# Side-chain swaps in a nanobody against ribosomal protein L35Ae

The target is eukaryotic ribosomal protein L35Ae: MTRLYTKGRILSHTRGKRNTHPTTSLIQLEGVATKQETGFYLGKKIAYVYRAQRAIKGSKIRIIWGKVTRPHGNTGVVRAKFRVNLPPRTFGASCRVMLYPSNI

The starting nanobody, numbered sequentially like the target: QVQLQESGGGLVQAGGSLRLSCAASGRTSDIIEEGWFRQAPGTEREFVAAIIVLDLNTYYADSVKGRFTISIDKAKNTVYLQMNSLKPEDTAVYYCAAEVFLPDDSFRDYWGQGTQVTVSS

Structure prediction before any mutation:
Amino acid sequence: MTRLYTKGRILSHTRGKRNTHPTTSLIQLEGVATKQETGFYLGKKIAYVYRAQRAIKGSKIRIIWGKVTRPHGNTGVVRAKFRVNLPPRTFGASCRVMLYPSNI
Amino acid sequence: QVQLQESGGGLVQAGGSLRLSCAASGRTSDIIEEGWFRQAPGTEREFVAAIIVLDLNTYYADSVKGRFTISIDKAKNTVYLQMNSLKPEDTAVYYCAAEVFLPDDSFRDYWGQGTQVTVSS
């Protein structure tokens, strides 16, 4: 059955020159074991979805959007950039790579 | 915990228009994305259109861009697919799908039963 998304798991940030840019997160893609397999996911949107304490327009659900940018290593990990810094407790959390829509 | 009911399918001549509806019930406040897929006989189910409920951004398969429009009426918990300039190759069973973010922070897909669209030449 076709899915709207593929699961990912947030592993960590890559190290930068300064800690003022959390520009890259490492994402383990579910069911992806090799660098070659990651190619399908490049350019796809990725969502970190969470619940907040307060509702906005009737919903406590929030999304932090990002984009899969490039492969990382050879074991099915990709790099992604999110629009805002992910909170530290997101390490190990699930996220979603949107299979549709396609490239921007 | 989410139920989806499609309606509006039928027989239409090529060049015609049809509007599908997908009524959602249950825990609809947990829905984060709704979309339409279609399946013609002997093929795999393919993506048609989707809308992200929280920001109302819409997405379309290349084969339907400019002809199909997805929209949502949040008050009625209903998603619509307006299909214009229909072609025989649009003939398929159309399925509504919703992705839900559950209270345990997991994701789950729900699917409707499908509605037949037949476009005659």

All structures and effects described here are predictions from a structural model, plausible but untested by experiment.

## The CDR3 loop

Relative to the starting baseline, is the Phe107→Ile variant a tighter or a looser binder?

Prediction: Looser. In CDR3, Phe107 lies against the target's Val49 and Arg96, whereas isoleucine keeps only Arg96. The smaller, branched side chain probably cannot span both. The binder's Ile32 and Tyr59 also lose contacts.

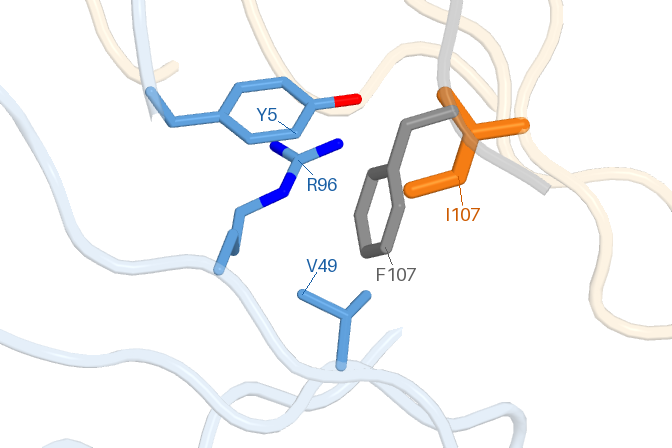
Phe107→Ile, with the old side chain gray, the new one orange, and target Tyr5, Val49 and Arg96 blue. Only one of the repeated predictions is pictured each time, with dashes for its possible hydrogen bonds; the text goes by what most predictions agree on, which may be fewer bonds.

Is Asp109→Ala likely to harm binding?

Prediction: No, likely neutral. This CDR3 aspartate only grazes the target's Arg3 and Tyr5, and alanine makes no lasting contact. There seems little to lose, so the baseline stays.

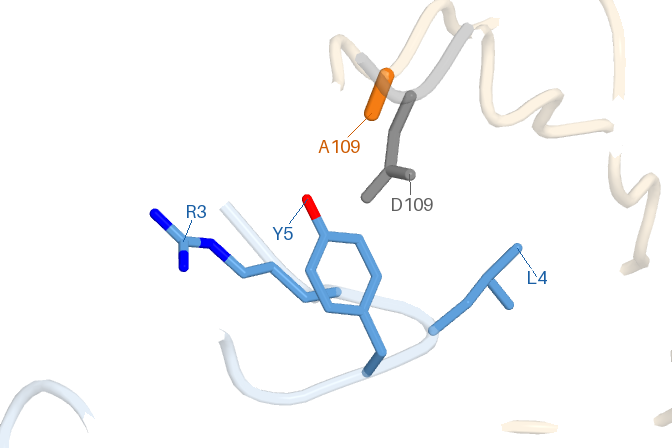
Asp109→Ala beside target Arg3, Leu4 and Tyr5.

Does binding get worse or better with Asp109→Ser?

Prediction: Most likely neither. Serine also gives up the faint contacts with target Arg3 and Tyr5. The salt bridge from binder Glu99 to target Arg96 disappears too, at no evident cost. The baseline is unchanged.

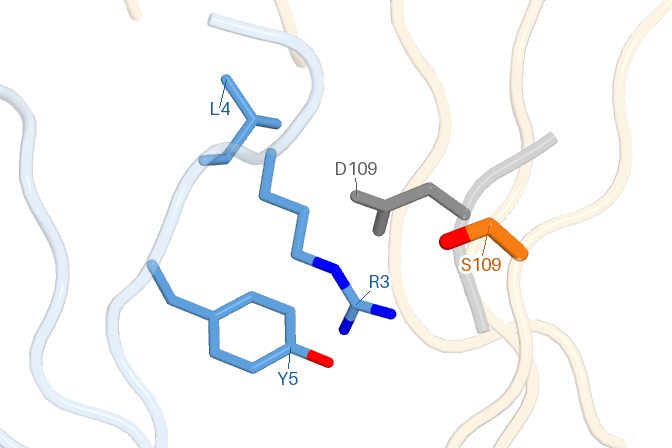
Asp109→Ser beside target Arg3, Leu4 and Tyr5.

Does the Phe101→Met variant bind less or more avidly than the baseline?

Prediction: More avidly. In CDR3, Phe101 rests on the target's Val49, Tyr50, Arg51 and Ile61. Methionine keeps all but Val49, along with the backbone hydrogen bond to Arg51. Its flexible chain may let the nanobody settle better: binder Thr58 gains a backbone hydrogen bond with target Asn103, and Ala50 and Tyr59 gain packing, although Tyr59 loses a hydrogen bond and Phe107 leaves target Arg96. Met101 joins the baseline.

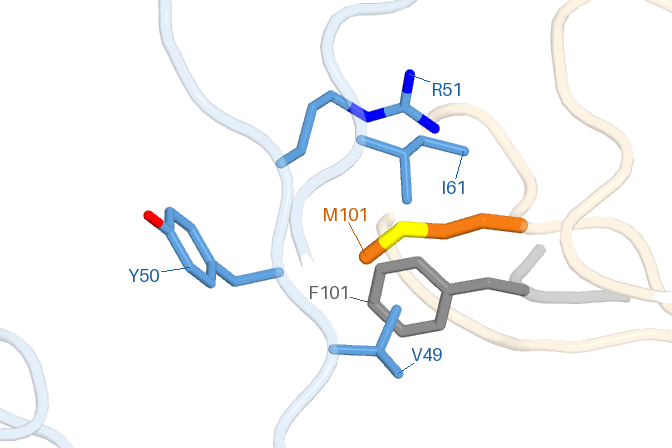
Phe101→Met with target Val49, Tyr50, Arg51 and Ile61.

## Around the target's Arg51 and amino terminus

Is the Asp30→Lys/Tyr59→Gly/Asp105→Gly variant a tighter or a looser binder?

Prediction: Far looser, and the model cannot place it reliably. Asp30 in CDR1 and Asp105 in CDR3 both form salt bridges with the target's Arg51, while Tyr59 in CDR2 covers target Leu4, Met98 and Tyr100 through Ser102. Removing both acids, adding a positive charge and stripping away the ring could each contribute.

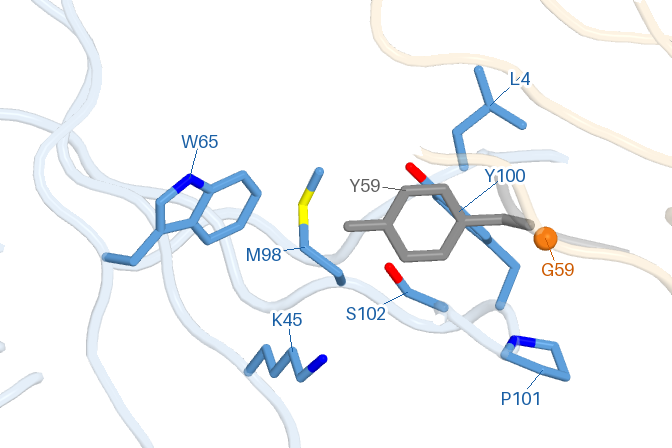
Tyr59→Gly with target Leu4, Met98, Tyr100, Pro101 and Ser102.

Is Ala97→Tyr/Ala98→Leu/Asp105→Tyr likely to be harmful?

Prediction: Yes, likely harmful. Neither CDR3 alanine has a lasting target contact, and enlarging them adds only a brush between Tyr97 and target Leu4. Tyr105 packs against target Arg51 in place of the salt bridge. The added bulk may disturb the loop's base, but the three effects cannot be separated.

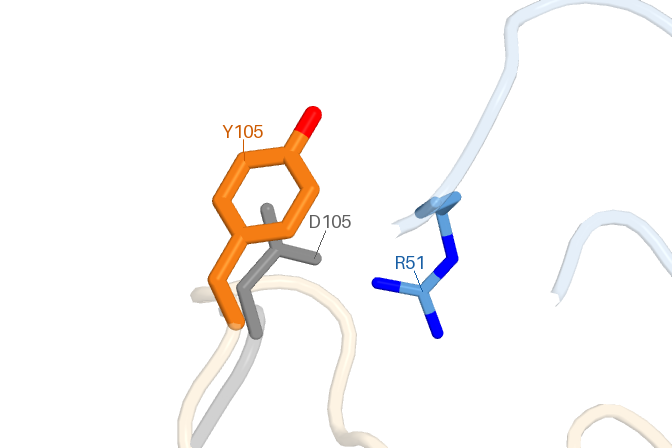
Asp105→Tyr beside target Arg51.

Does binding get worse or better with Glu34→Asp/Glu99→Ile/Leu102→Ala?

Prediction: Much worse, most likely. In CDR3, Glu99 hydrogen-bonds to target Tyr5 and pairs with Arg96, whereas isoleucine offers only nonpolar contact with Leu4 and Tyr5. Ala102 retains the backbone bond to target Arg51, and CDR1 position 34 has no lasting contact either way. Losing Glu99's polar partners is a plausible cause, though binder Thr58 also loses its backbone bond to target Asn103.

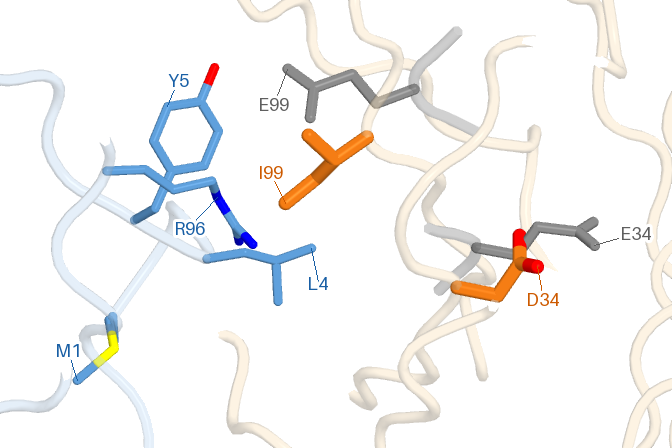
Glu99→Ile and Glu34→Asp with target Met1, Leu4, Tyr5 and Arg96.

Does the Leu102→Tyr/Asp105→Glu/Asp109→Asn variant bind less or more avidly?

Prediction: Less avidly. Tyr102 loses leucine's backbone hydrogen bond to target Arg51, and Glu105 trades the salt bridge for a bond to that arginine's backbone. Asn109 bonds to the backbone of target Met1, where aspartate packs in this baseline. Binder Met101 also slips off Arg51, suggesting that the loop's overall grip there weakens.

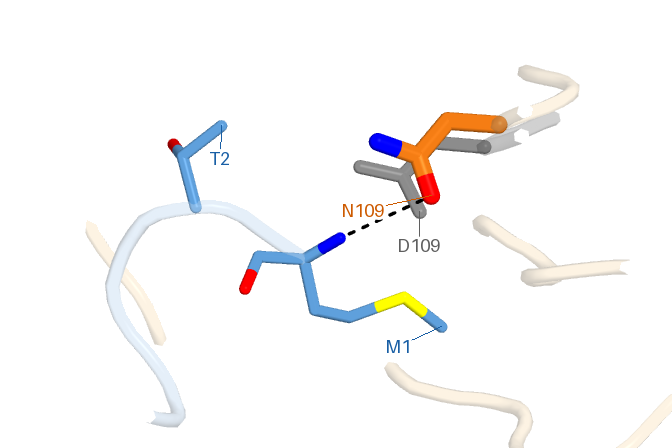
Asp109→Asn beside target Met1 and Thr2.

Is the Asn57→Gln/Met101→Gly/Asp109→Ile variant a tighter or a looser binder?

Prediction: Looser. Without a side chain, Gly101 only skims target Arg51 and Ile61, and binder Leu102 and Asp105 lose their bonds to Arg51. In CDR2, Gln57 gives up asparagine's contact with target Ile104, while Ile109 leaves target Met1. The vacancy at 101 is a likely contributor, though it is not isolated here.

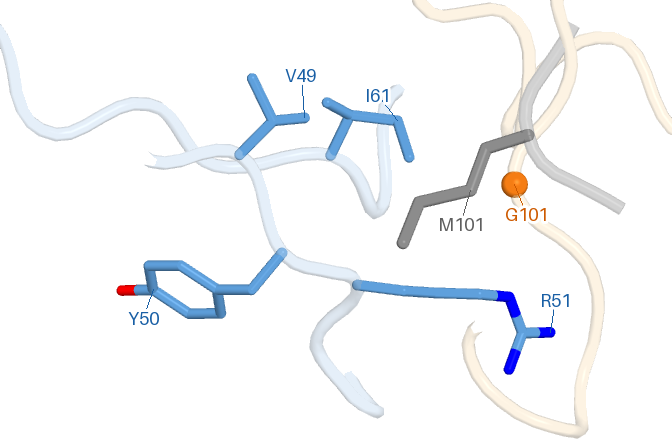
Met101→Gly with target Val49, Tyr50, Arg51 and Ile61.

## CDR2 and the surrounding interface

Is Tyr59→Met likely to harm binding?

Prediction: No, likely beneficial. Methionine keeps tyrosine's contacts with target Met98, Tyr100 and Ser102 but drops Leu4 and Pro101. The contacts alone do not explain the gain; a flexible nonpolar chain may fit this carboxy-terminal stretch more comfortably than a ring. Met59 is carried forward.

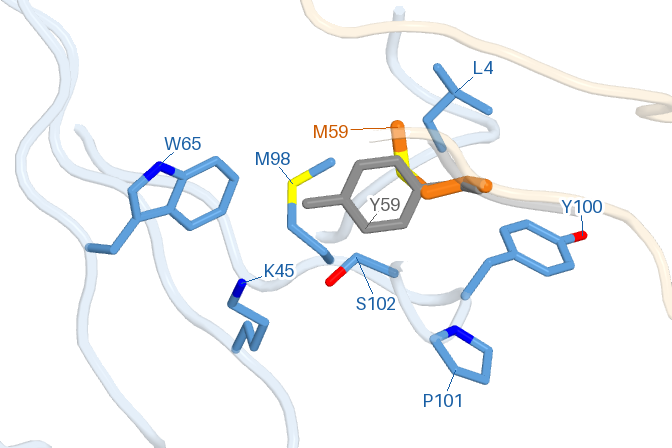
Tyr59→Met with target Leu4, Met98, Tyr100, Pro101 and Ser102.

Does binding get worse or better with Glu34→Asp/Leu102→Ile/Asp109→Thr?

Prediction: Much worse, most likely. Ile102 loses the backbone bond to target Arg51. Asp34 and Thr109 both leave target Met1, with threonine just reaching Tyr5. The whole nanobody shifts, and CDR2 loses contacts with target Ile61, Trp65 and Ser102. Isoleucine's branch close to the backbone may alter CDR3's shape, but the other swaps could share responsibility.

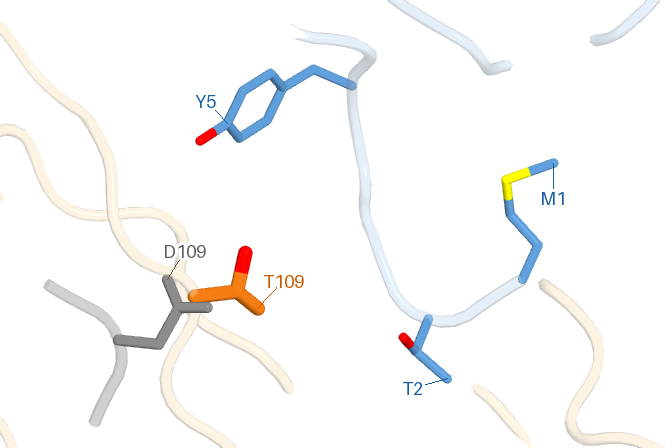
Asp109→Thr near target Met1, Thr2 and Tyr5.

Does the Leu54→Ile/Asp55→Glu/Asp109→Tyr variant bind less or more avidly?

Prediction: More avidly. In CDR2, Ile54 keeps leucine's contacts with target Ile61 and Ile63 and adds Arg62. Glu55 preserves the hydrogen bond to target Trp65, and its longer chain also lies against Ile63 and Trp65. Tyr109 leaves target Met1 and only brushes Leu4 and Tyr5. Fuller coverage of this largely hydrophobic strand may explain the gain, though no swap earns individual credit. All three enter the baseline.

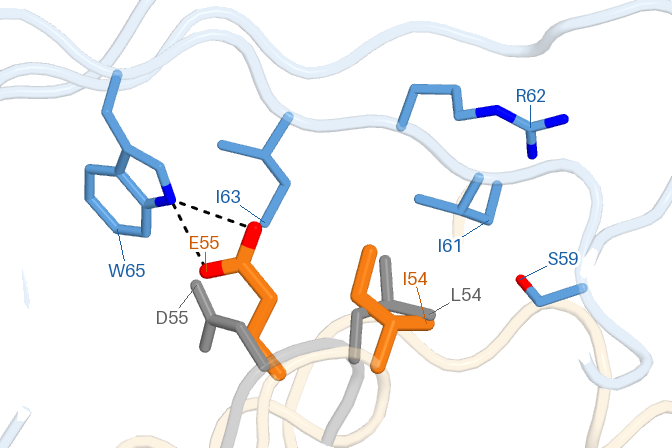
Leu54→Ile and Asp55→Glu with target Ile61, Arg62, Ile63 and Trp65.

Is the Ile52→Asp/Leu56→Gly/Met101→Phe variant a tighter or a looser binder?

Prediction: Far looser, with no trustworthy model of the complex. In the baseline, CDR2's Ile52 rests on target Trp65, Leu56 grazes Asn103, and Met101 sits against Tyr50, Arg51 and Ile61. A carboxylate probably suits the tryptophan ring poorly, and glycine may loosen CDR2, but the change at 101 could matter as well.

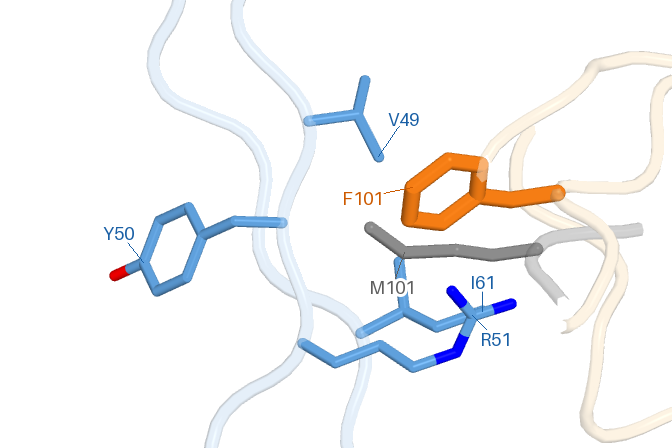
Met101→Phe with target Val49, Tyr50, Arg51 and Ile61.

## The target's Val49–Arg51 strand and its neighbors

Is Met101→Phe alone likely to be harmful?

Prediction: Yes, likely very harmful. The ring keeps methionine's contacts and adds target Val49. However, binder Ser29 loses its hydrogen bond to target Ser59, Ile32 leaves Val49, and Asp105 loses its salt bridge to Arg51. The rigid ring seems to fit at its neighbors' expense, consistent with the earlier preference for methionine.

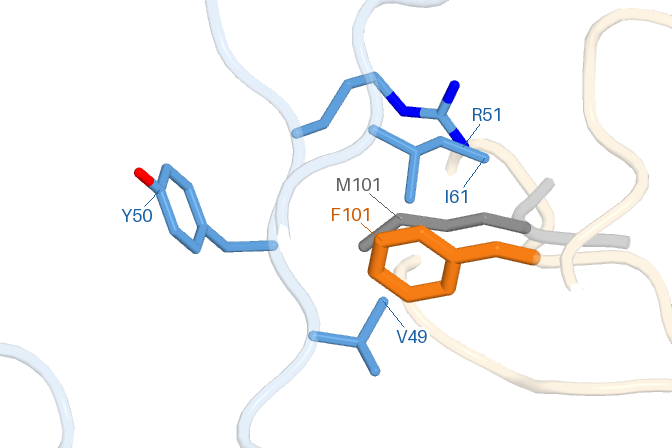
Met101→Phe with target Val49, Tyr50, Arg51 and Ile61.

Does binding get worse or better with Ile52→Leu/Asp105→Gly/Phe107→Trp?

Prediction: Worse, most likely. Leu52 adds target Ile63 to its Trp65 contact, and Trp107 leaves target Val49 for Tyr5, Lys7 and Ser94 through Arg96. Gly105 cannot pair with target Arg51, and binder Asp30 loses its salt bridge there too. The broader packing apparently fails to make up for these losses.

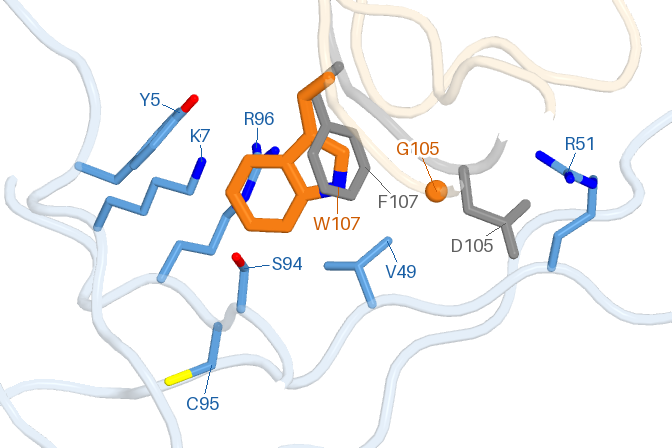
Phe107→Trp and Asp105→Gly with target Tyr5, Lys7, Val49, Arg51 and Arg96.

Does the Asp105→Glu variant bind less or more avidly?

Prediction: About equally avidly. Glutamate only grazes target Arg51 where aspartate forms a salt bridge, while binder Met101 gains target Val49. This bridge therefore looks dispensable, at least when the negative charge remains. The baseline keeps Asp105.

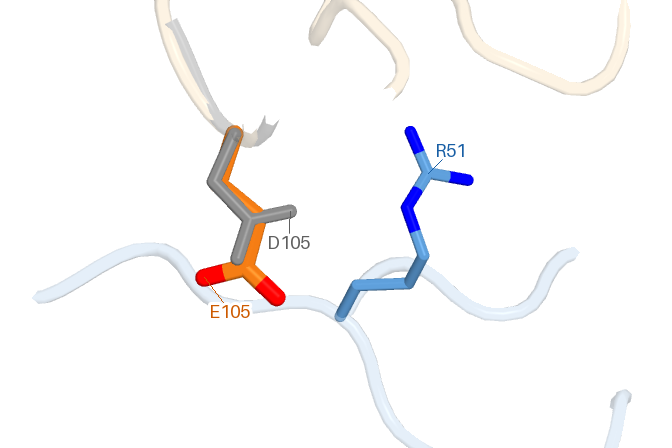
Asp105→Glu beside target Arg51.

Is the Met59→Tyr/Met101→Phe/Asp105→Asn variant a tighter or a looser binder?

Prediction: Far looser. Tyr59 adds target Met98 and Pro101 to the contacts methionine has in this baseline, and Phe101 adds Val49. Uncharged Asn105 loses target Arg51, and binder Ser29 again loses target Ser59. Phe101 alone gives a large predicted drop, so it may account for much of this one.

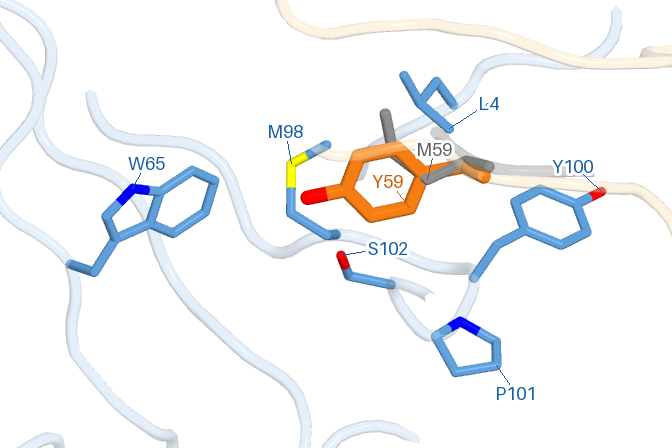
Met59→Tyr with target Leu4, Met98, Tyr100, Pro101 and Ser102.

## What the target favors

The best design carries Leu54→Ile/Asp55→Glu/Tyr59→Met/Phe101→Met/Asp109→Tyr. It has a confidently modelled interface and is predicted to bind far better than the start.

Its sequence: QVQLQESGGGLVQAGGSLRLSCAASGRTSDIIEEGWFRQAPGTEREFVAAIIVIELNTMYADSVKGRFTISIDKAKNTVYLQMNSLKPEDTAVYYCAAEVMLPDDSFRYYWGQGTQVTVSS

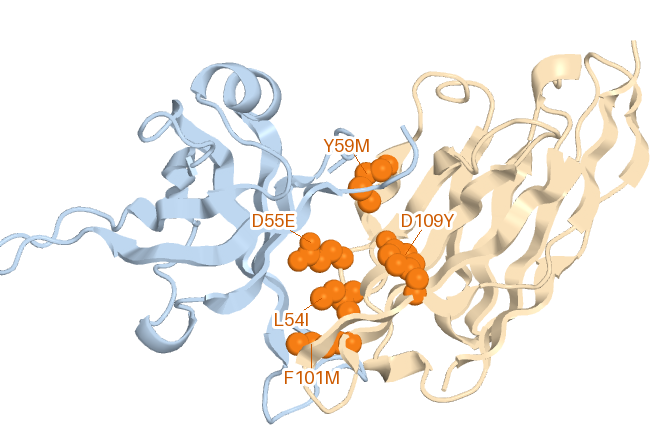
The whole complex, target pale blue and binder pale orange, with side chains that differ from the start as orange spheres.

The predictions favor flexible, nonpolar methionine at two binder positions: 101, against target Tyr50, Arg51 and Ile61, and 59, against Leu4, Tyr100 and Ser102. At both, it outperforms an aromatic ring that touches more residues.

Along the target's Ile61–Trp65 strand, they favor branched hydrophobic side chains at binder positions 52 and 54, with glutamate at 55 supplying packing and a hydrogen bond, though this evidence comes from combined swaps. Binder Phe107 is preferred over isoleucine beside target Val49.

The favored polar contacts link binder Asp30, Asp105 and the Leu102 backbone to target Arg51, Glu99 to Tyr5 and Arg96, and Thr58 to Asn103. Binder position 105 accepts either acid, and 109 tolerates small uncharged residues.

The predictions argue against phenylalanine at binder position 101, against combinations that strip away the acids facing the target's arginines, and against extra bulk that adds contacts while displacing neighboring ones.